The target was an antibiotic biosynthesis monooxygenase from the Terrabacteria group, or possibly one domain of it.

Target sequence: MYGLHGRIVATPGGGDALVALLLEGADGLADMESCRLYVISRDLKDPDAAWITEVWTDRAAHDASLKDERVREVIRRARPLIASMSDSMELVPVGGKGL

Starting nanobody, numbered sequentially along the chain: QVQLVESGGGLVQAGGSLRLSCAVSGRTVSDYSMGWFRQAPGKEREFVAGIRKSDGRTYVADSAKGRFTISRDNAKNSVYLQMDSLKPEDTALYYCAASRFDLGFNTFNDLLVDYWGQGTQVTVSS

Structure prediction before any mutation:
């Protein structure tokens, strides 16, 4: 399995709009069996920051999702709301509840 | 404002090498995550290699792994793509790309690029 964990900070006051767009993107993944987990979280310390936690069957499945037009449209709409992106951690999920 | 100028493209035989250069003007190269994309006729532009601005960590697409190396020279305000063991399928227009975001391999998306170069043609003959 292939995991990602990253932080996106919206422009000031844009956190709610950013989270809404990310959830719309997550809804587009609902029938994608290769996506095992896709969680959007707010950062408790920063109302404009969000965390995205992902688990995929493999890296190729994740990379293919970035070519999906629904995913790409969400990125286009989110980009003006993004002030910064922190490092995404690449992870090897080894198991756990909810997988 | 910020301009990216590629050079070093050309015609080369399969198995040969080329070094592409991207000169950055208007801003400091280390303020950006820098990358190379390529587009073959009739295909979508695809990621080739990148350098993350924050730590200089490099990433290379699977199709170019072991053959291409990206590097950054802050003194010359430039980024390079060393291409070895070239194949006909490497034939494409190669673009330098810059992003204000701290992008890694899985986040170096063409939609997050702020500035593109004009491109330099690489043609690999069999």
């Amino acid at each position: 399995m292939y995991g990602l964990h990253g932080r996106i900070v919206a422009t000031p006051g844009g956190g709610d709009a950013l989270v809404a767009l990310l959830l719309e993107g997550a809804d587009g993944l609902a029938d994608m069996e290769s996506c095992r987990l896709y969680v959007i979280s707010r950062d408790l310390k920063d109302p404009d920051a969000a965390w995205i936690t992902e688990v995929w069957t493999d890296r190729a499945a994740h990379d293919a999702s970035l070519k999906d037009e629904r995913v790409r449209e969400v990125i286009r709409r989110a980009r003006p709301l993004i002030a910064s992106m922190s490092d995404s951690m690449e992870l090897v999920p080894v198991g756990g509840k909810g997988l | 404002q910020v301009q990216l100028v590629e050079s070093g493209g050309g015609l080369v035989q399969a198995g040969g090498s080329l070094r592409l250069s991207c000169a950055v003007s208007g801003r400091t190269v280390s303020d950006y995550s820098m990358g190379w994309f390529r587009q073959a006729p009739g295909k979508e532009r695809e990621f080739v290699a990148g350098i993350r601005k924050s730590d200089g960590r490099t990433y290379v697409a699977d199709s170019a792994k072991g053959r291409f190396t990206i590097s950054r020279d802050n003194a010359k305000n430039s980024v390079y793509l060393q291409m070895d063991s070239l194949k006909p399928e490497d034939t494409a227009l190669y673009y330098c790309a810059a992003s204000r975001f701290d992008l890694g391999f899985n986040t170096f998306n063409d939609l997050l690029v702020d500035y593109w170069g004009q491109g330099t043609q690489v043609t690999v003959s069999s």

All structures and binding outcomes described here were predicted from models of the interface, not measured.

## Variant 1: S54→K/L112→R

The S54→K/L112→R variant was predicted to bind far less strongly than the starting design, which remained the working design. The binder's S54, in CDR2, had made no steady contact, whereas L112, in CDR3, had packed against target M85. The variant yielded no reliable pose, so its contacts could not be assessed. Placing a charge against methionine and near target R79 may have been costly, but the two changes could not be separated.

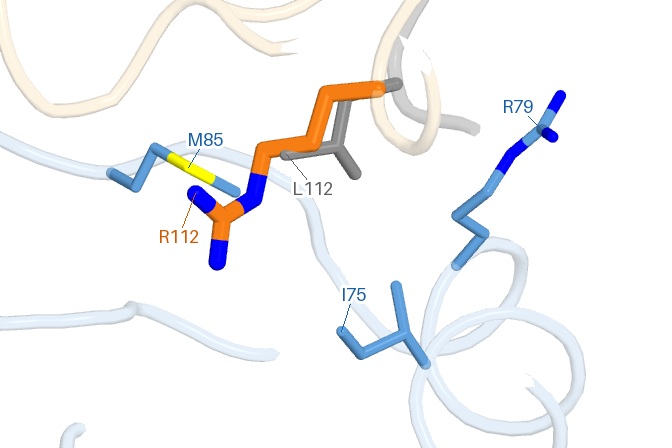
The L112→R change near target I75, R79 and M85, with the old side chain in gray, the new one in orange and target residues in blue. Here and below, any dashes link polar atoms that lie close in one sampled model; the text goes by what most predictions agree on, which may be fewer bonds.

## Variant 2: F105→R/N109→I

After F105→R/N109→I in CDR3, the binder was expected to bind more tightly, and this became the working design. F105 had rested against target R59. Arginine kept that packing, despite the like charge, and also reached target E90. N109 had only grazed target L66, R72 and I75, while isoleucine packed against I75. An acidic neighbour for the arginine and a nonpolar one for the isoleucine could each have contributed.

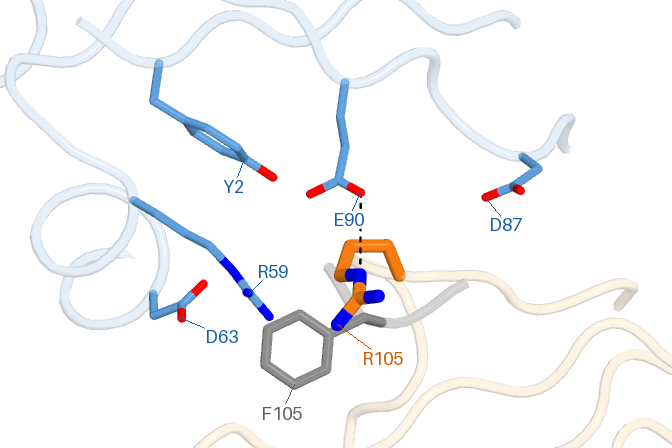
The F105→R change with target Y2, R59, D63, D87 and E90.

## Variant 3: R52→S

The R52→S variant was predicted to bind much less tightly than the working design and was dropped. In CDR2, R52 had packed against target D87 and formed a salt bridge with it; the short, neutral serine made no lasting contact. Binder L103 gained packing on target M85, but I109 lost its hold on target I75. The arginine therefore seemed to help seat the binder at this stage.

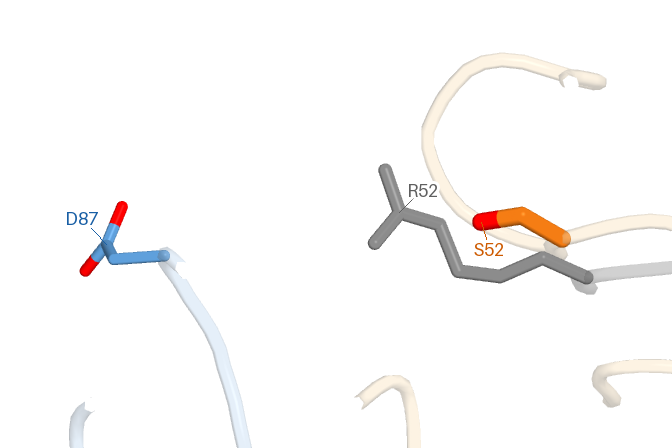
The R52→S change beside target D87.

## Variant 4: R100→Y/F101→Y

Carrying R100→Y/F101→Y in CDR3, the binder roughly matched the working design in predicted binding, and neither change was kept. Y100 removed a positive charge from beside target R79 but found no stable partner. Y101 preserved the phenylalanine's packing on target R79, I82 and M85, adding hydrogen bonds to R79 and to the backbones of R79 and I82. Binder R105 meanwhile lost its packing on target R59. The new bonds may merely have repaid the cost of removing water from the hydroxyl.

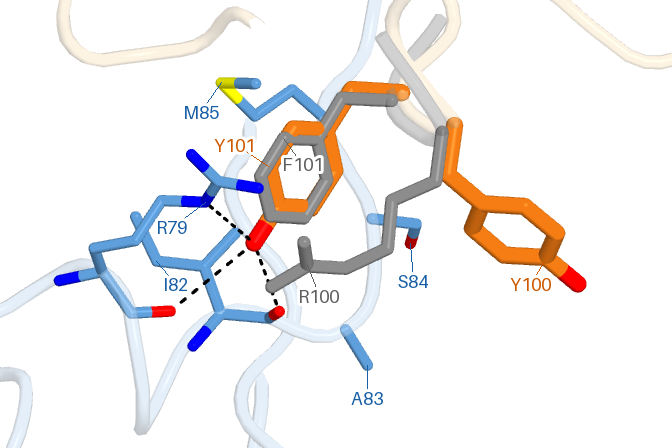
The R100→Y/F101→Y changes with target R79, I82, A83, S84 and M85.

## Variant 5: G104→I/T107→Y

When G104→I/T107→Y was assessed, the variant was predicted to bind more strongly, and it became the working design. These CDR3 positions had only brushed target D87 and M85, respectively. I104 now packed on target S88, while Y107 packed on target H62 and L66 and hydrogen-bonded to E54 and H62. Binder N106 gained a hydrogen bond to target H62 and lost its packing on L4.

The larger side chains plausibly filled unused space. Binder R52 also lost its packing and salt bridge with target D87, so that pairing was apparently dispensable in the altered interface.

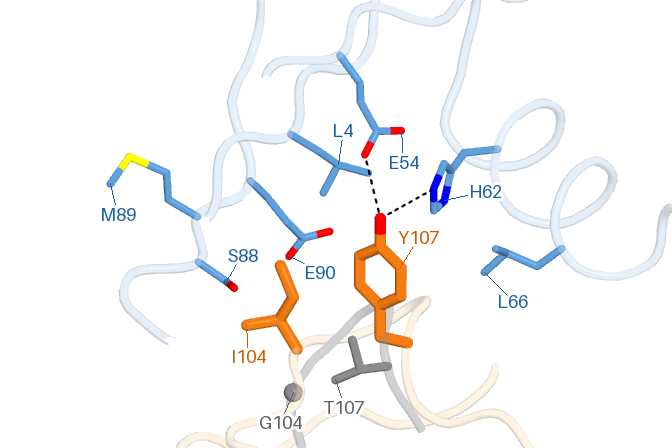
The G104→I/T107→Y changes with target residues including E54, H62, L66 and S88.

## Variant 6: D110→E

With D110→E, the binder was expected to bind more loosely, so aspartate was retained. D110, in CDR3, had formed a salt bridge with target R72, whereas glutamate made no steady contact. New packing of binder L111 on target R76 did not compensate. Because the charge was unchanged, the extra methylene probably misplaced the carboxylate.

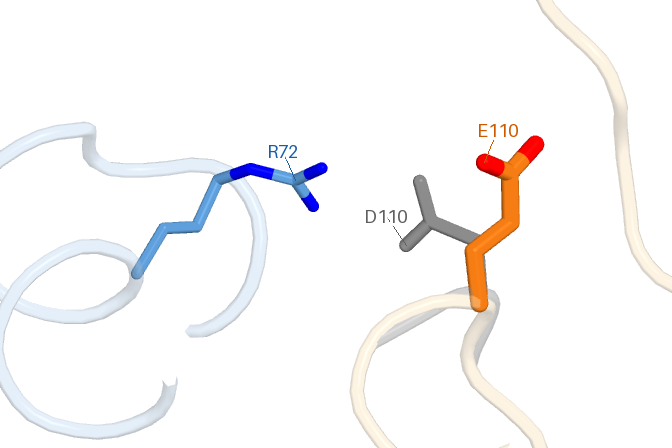
The D110→E change beside target R72.

## Variant 7: R100→H/L112→I

In the model, the R100→H/L112→I variant bound less tightly than the working design, and it was set aside. H100 eased the like-charge proximity to target R79 but only skimmed R79 and A83. I112 scarcely reached target R79 and M85, where leucine had packed on M85. Binder L103 gained contact with M85, but binder Y107 lost its packing on target H62, and the framework residue D62 lost a salt bridge with target R59. Isoleucine's branching near the backbone may have fitted poorly, although the histidine could also have been responsible.

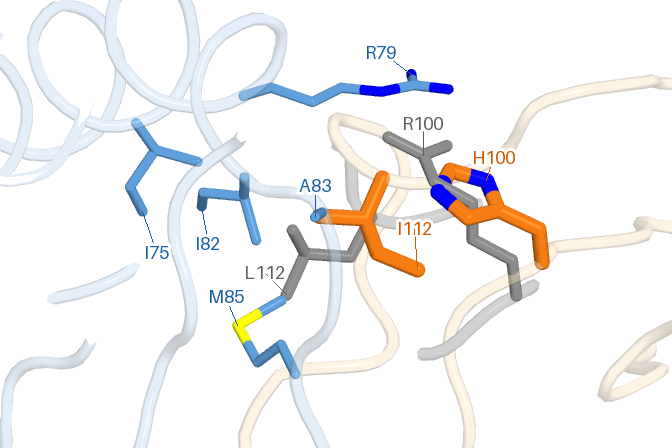
The R100→H/L112→I changes with target I75, R79, I82, A83 and M85.

## Variant 8: I104→N/L111→Y

The binder carrying I104→N/L111→Y fell far short of the working design in predicted binding and was discarded. N104 still packed on target S88 and added a hydrogen bond to it. Y111 kept the CDR3 leucine's packing on target R72 and I75 and its backbone hydrogen bond to R79, and also bonded to the backbone of target L66.

Elsewhere, binder N106 gained a hydrogen bond to target Y2, but D110 lost its salt bridge with target R72 and R105 its packing on target R59. The bulky ring may have disturbed the loop, though neither change was isolated.

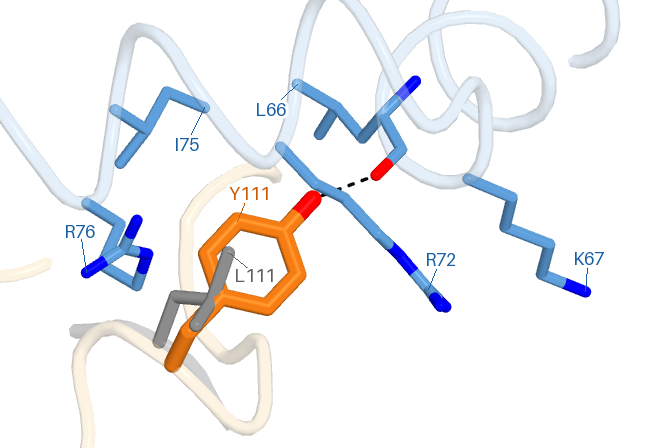
The L111→Y change with target L66, K67, R72, I75 and R76.

## Variant 9: F101→Y/N106→Q

The F101→Y/N106→Q variant was predicted to bind about as strongly as the working design, which was left unchanged. Y101 again kept the aromatic packing and added hydrogen bonds to target R79 and the I82 backbone. In CDR3, N106 had packed on target R59 and H62 and bonded to H62 and D63; the longer glutamine bonded to Y2 and packed on H62 and E90. Binder Y107 lost its hydrogen bond to target E54, and V113 its backbone bond to target R79. Gains and losses seemed to cancel.

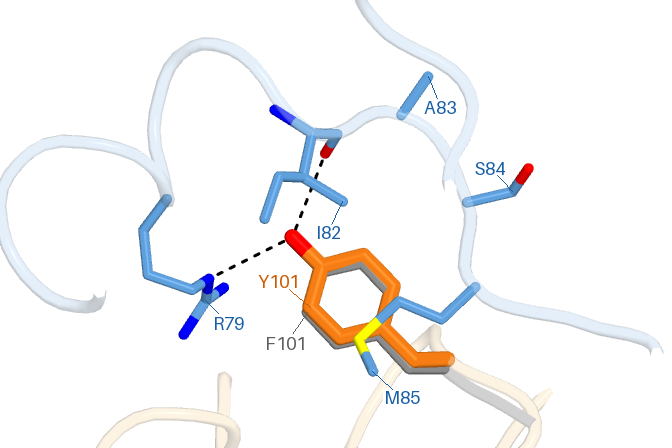
The F101→Y change with target R79, I82, A83, S84 and M85.

## Variant 10: I109→A

After I109→A, binding was expected to be much weaker, and isoleucine stayed. By this stage I109 touched target L66 and I75 only lightly, and alanine made no steady contact. Binder R52 regained its salt bridge with target D87, and L103 packed on target S86 and D87. However, binder I104 lost its packing on target S88, and binder D62 and R105 lost their salt bridge and packing with target R59. The direct contacts hardly explained so large an effect, which suggested that isoleucine helped to position CDR3.

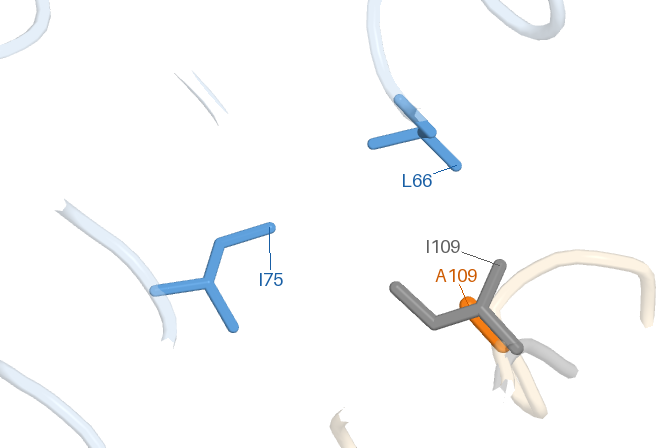
The I109→A change beside target L66 and I75.

## Variant 11: T28→S

The T28→S variant was modelled as binding about as tightly as the working design and was not carried forward. Neither threonine nor serine at this CDR1 position made steady contact with the target, so removing a methyl group presumably mattered little.

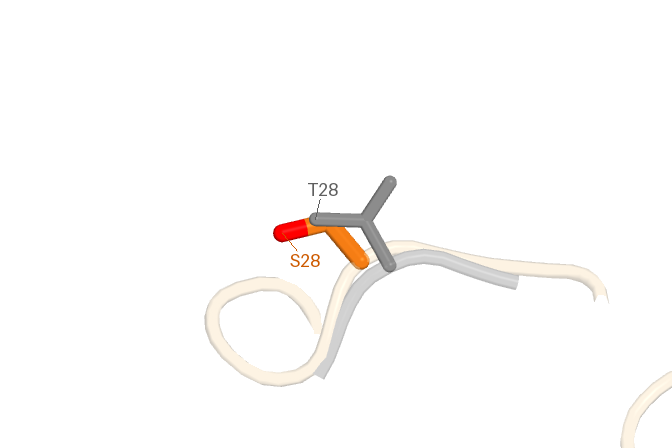
The T28→S change, with no target residue close enough to be drawn.

## Variant 12: L111→F

With L111→F, the binder greatly underperformed the working design in predicted binding, and leucine was kept. Phenylalanine retained the packing on target R72 and the backbone bond to R79, but packed on R76 in place of I75. Binder V113 lost its own backbone bond to R79, while R100 and N106 gained hydrogen bonds to the target's I82 backbone and Y2, respectively. Together with the tyrosine variant, this suggested that an aromatic ring fitted this helical surface less well than leucine.

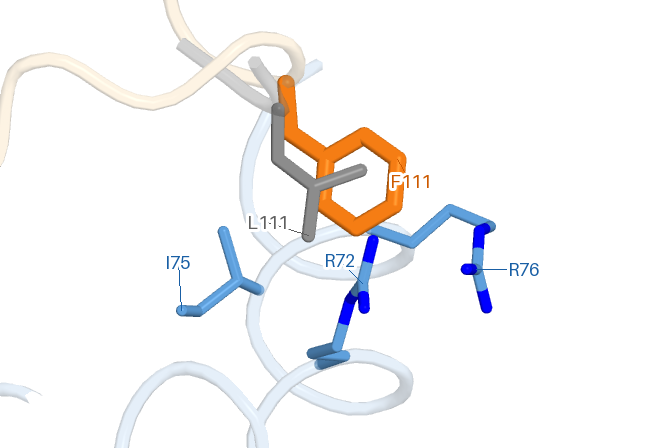
The L111→F change with target R72, I75 and R76.

## Variant 13: N106→F

The N106→F variant was predicted to bind less strongly than the working design and was not adopted. Asparagine's packing on target R59 and H62 and its hydrogen bonds to H62 and D63 disappeared, and phenylalanine made no stable contact in return. The ring may have been too large for the space.

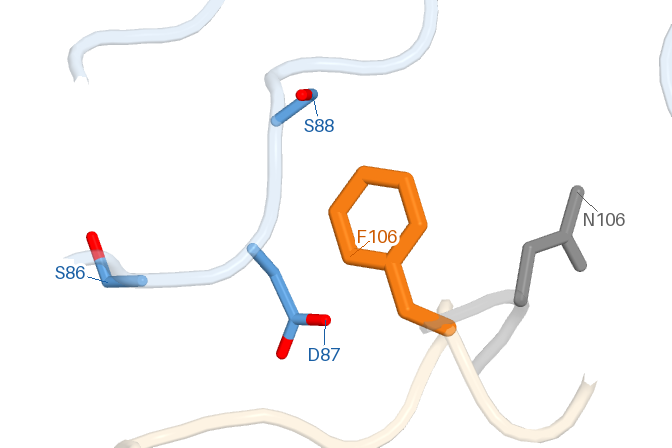
The N106→F change, with the old binder laid onto the new pose and target S86, D87 and S88 drawn.

## Variant 14: R105→G/Y107→T

After R105→G/Y107→T, the binder was expected to bind more loosely, so both larger residues were retained. Glycine gave up R105's packing on target R59 and E90 and its salt bridge with E90. Threonine only grazed target H62, where Y107 had bonded to E54 and H62 and packed on H62 and L66. Binder Y59 gained a hydrogen bond to target R59 as binder D62 lost its salt bridge there. The smaller residues probably left this region underfilled, though their separate effects were unknown.

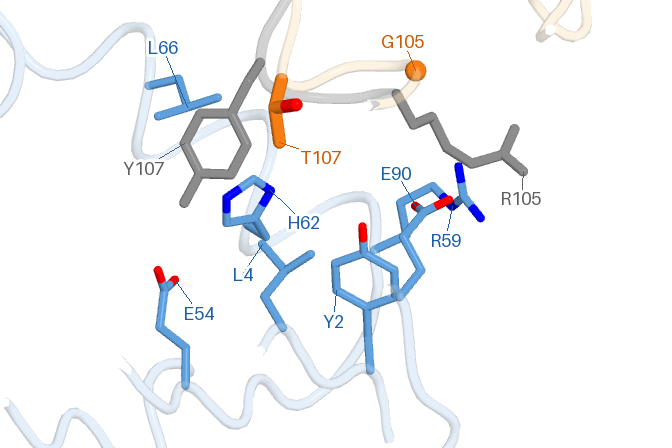
The R105→G/Y107→T changes with target residues including E54, R59, H62, L66 and E90.

## Variant 15: N106→A

The N106→A variant was predicted to bind more tightly and became the working design. Alanine abandoned asparagine's contacts with target R59, H62 and D63 and packed on target L4. Binder R105 gained a hydrogen bond to target Y2 and a salt bridge with D63. Binder Y107 moved onto target M85, losing its bond to E54 and its packing on H62 and L66.

Asparagine's hydrogen bonds thus seemed expendable. A small side chain may have let the loop settle and freed target D63 for R105, consistent with the lack of gain in the glutamine variant and the loss with phenylalanine.

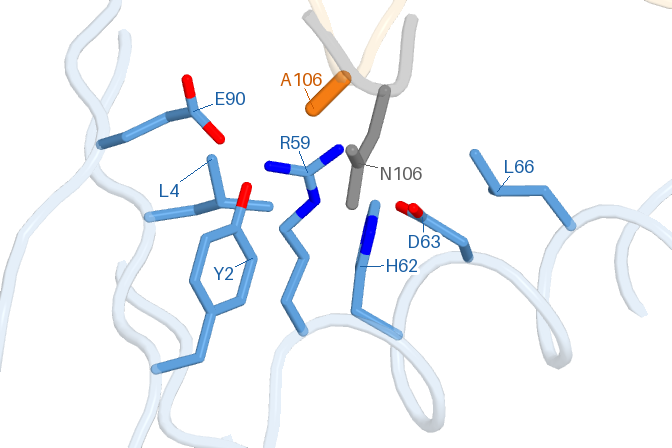
The N106→A change with target residues including Y2, L4, R59, H62 and D63.

## Variant 16: D114→E

Carrying D114→E, the binder approximately matched the working design in predicted binding, and aspartate was kept. D114, in CDR3, had formed a salt bridge with target R79, while glutamate made no lasting contact. Unlike the bridge at binder position 110, this one appeared to contribute little, for reasons the contacts did not reveal.

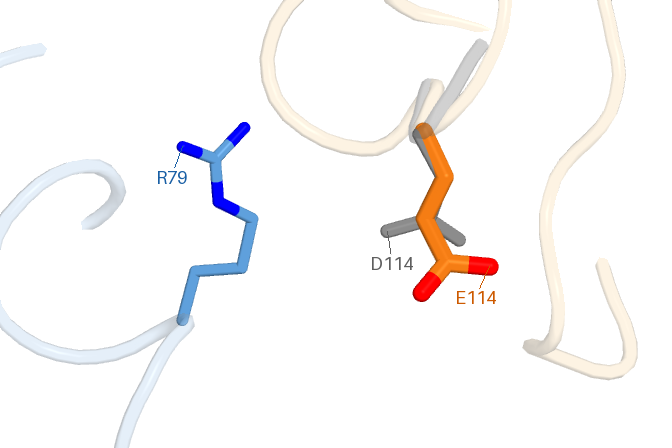
The D114→E change beside target R79.

## What the predictions favored

The best design overall was variant 15, which had accumulated G104→I/F105→R/N106→A/T107→Y/N109→I. It had a confidently modelled interface and was predicted to bind far better than the starting nanobody.

Final sequence: QVQLVESGGGLVQAGGSLRLSCAVSGRTVSDYSMGWFRQAPGKEREFVAGIRKSDGRTYVADSAKGRFTISRDNAKNSVYLQMDSLKPEDTALYYCAASRFDLIRAYFIDLLVDYWGQGTQVTVSS

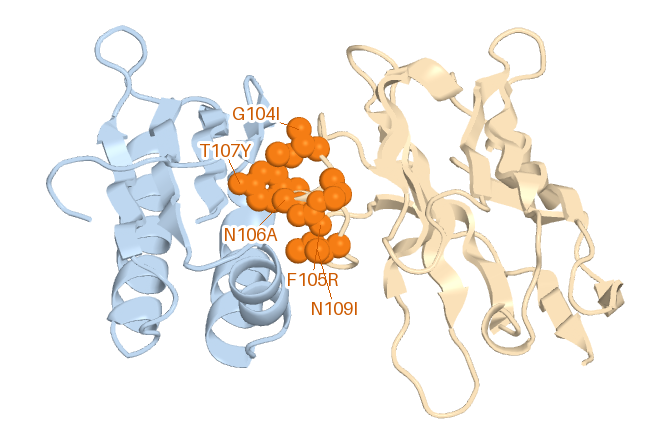
The final complex, with the target in pale blue, the binder in pale orange and side chains that differ from the start as orange spheres.

The predictions favored an interface carried by CDR3, with closely fitted packing. The binder used an aromatic residue at 101 against target R79, I82, S84 and M85, with tyrosine and leucine at 107 and 112 also meeting M85. Binder I104 lay on target S88 and M89, and I109 on L66. Position 106 was best kept small, against target L4, and 111 suited leucine, against target R72 and I75.

The favored design also placed arginine at 105 to reach target Y2, D63 and E90, and the short aspartate at 110 to pair with target R72. Binder D62 paired with target R59, while D114 and the backbones of L111 and V113 engaged target R79.

The predictions disfavored aromatic rings at binder positions 106 and 111, shortening I109 and lengthening D110. Replacing R52 with serine was costly when tested, although its salt bridge was absent from the final model. Replacing L112, or shrinking 105 and 107 together, also appeared unwise, but this evidence came only from paired changes. Extra hydrogen bonds were no reliable guide to predicted binding, which seemed to depend more on how well each side chain fitted alongside its neighbours.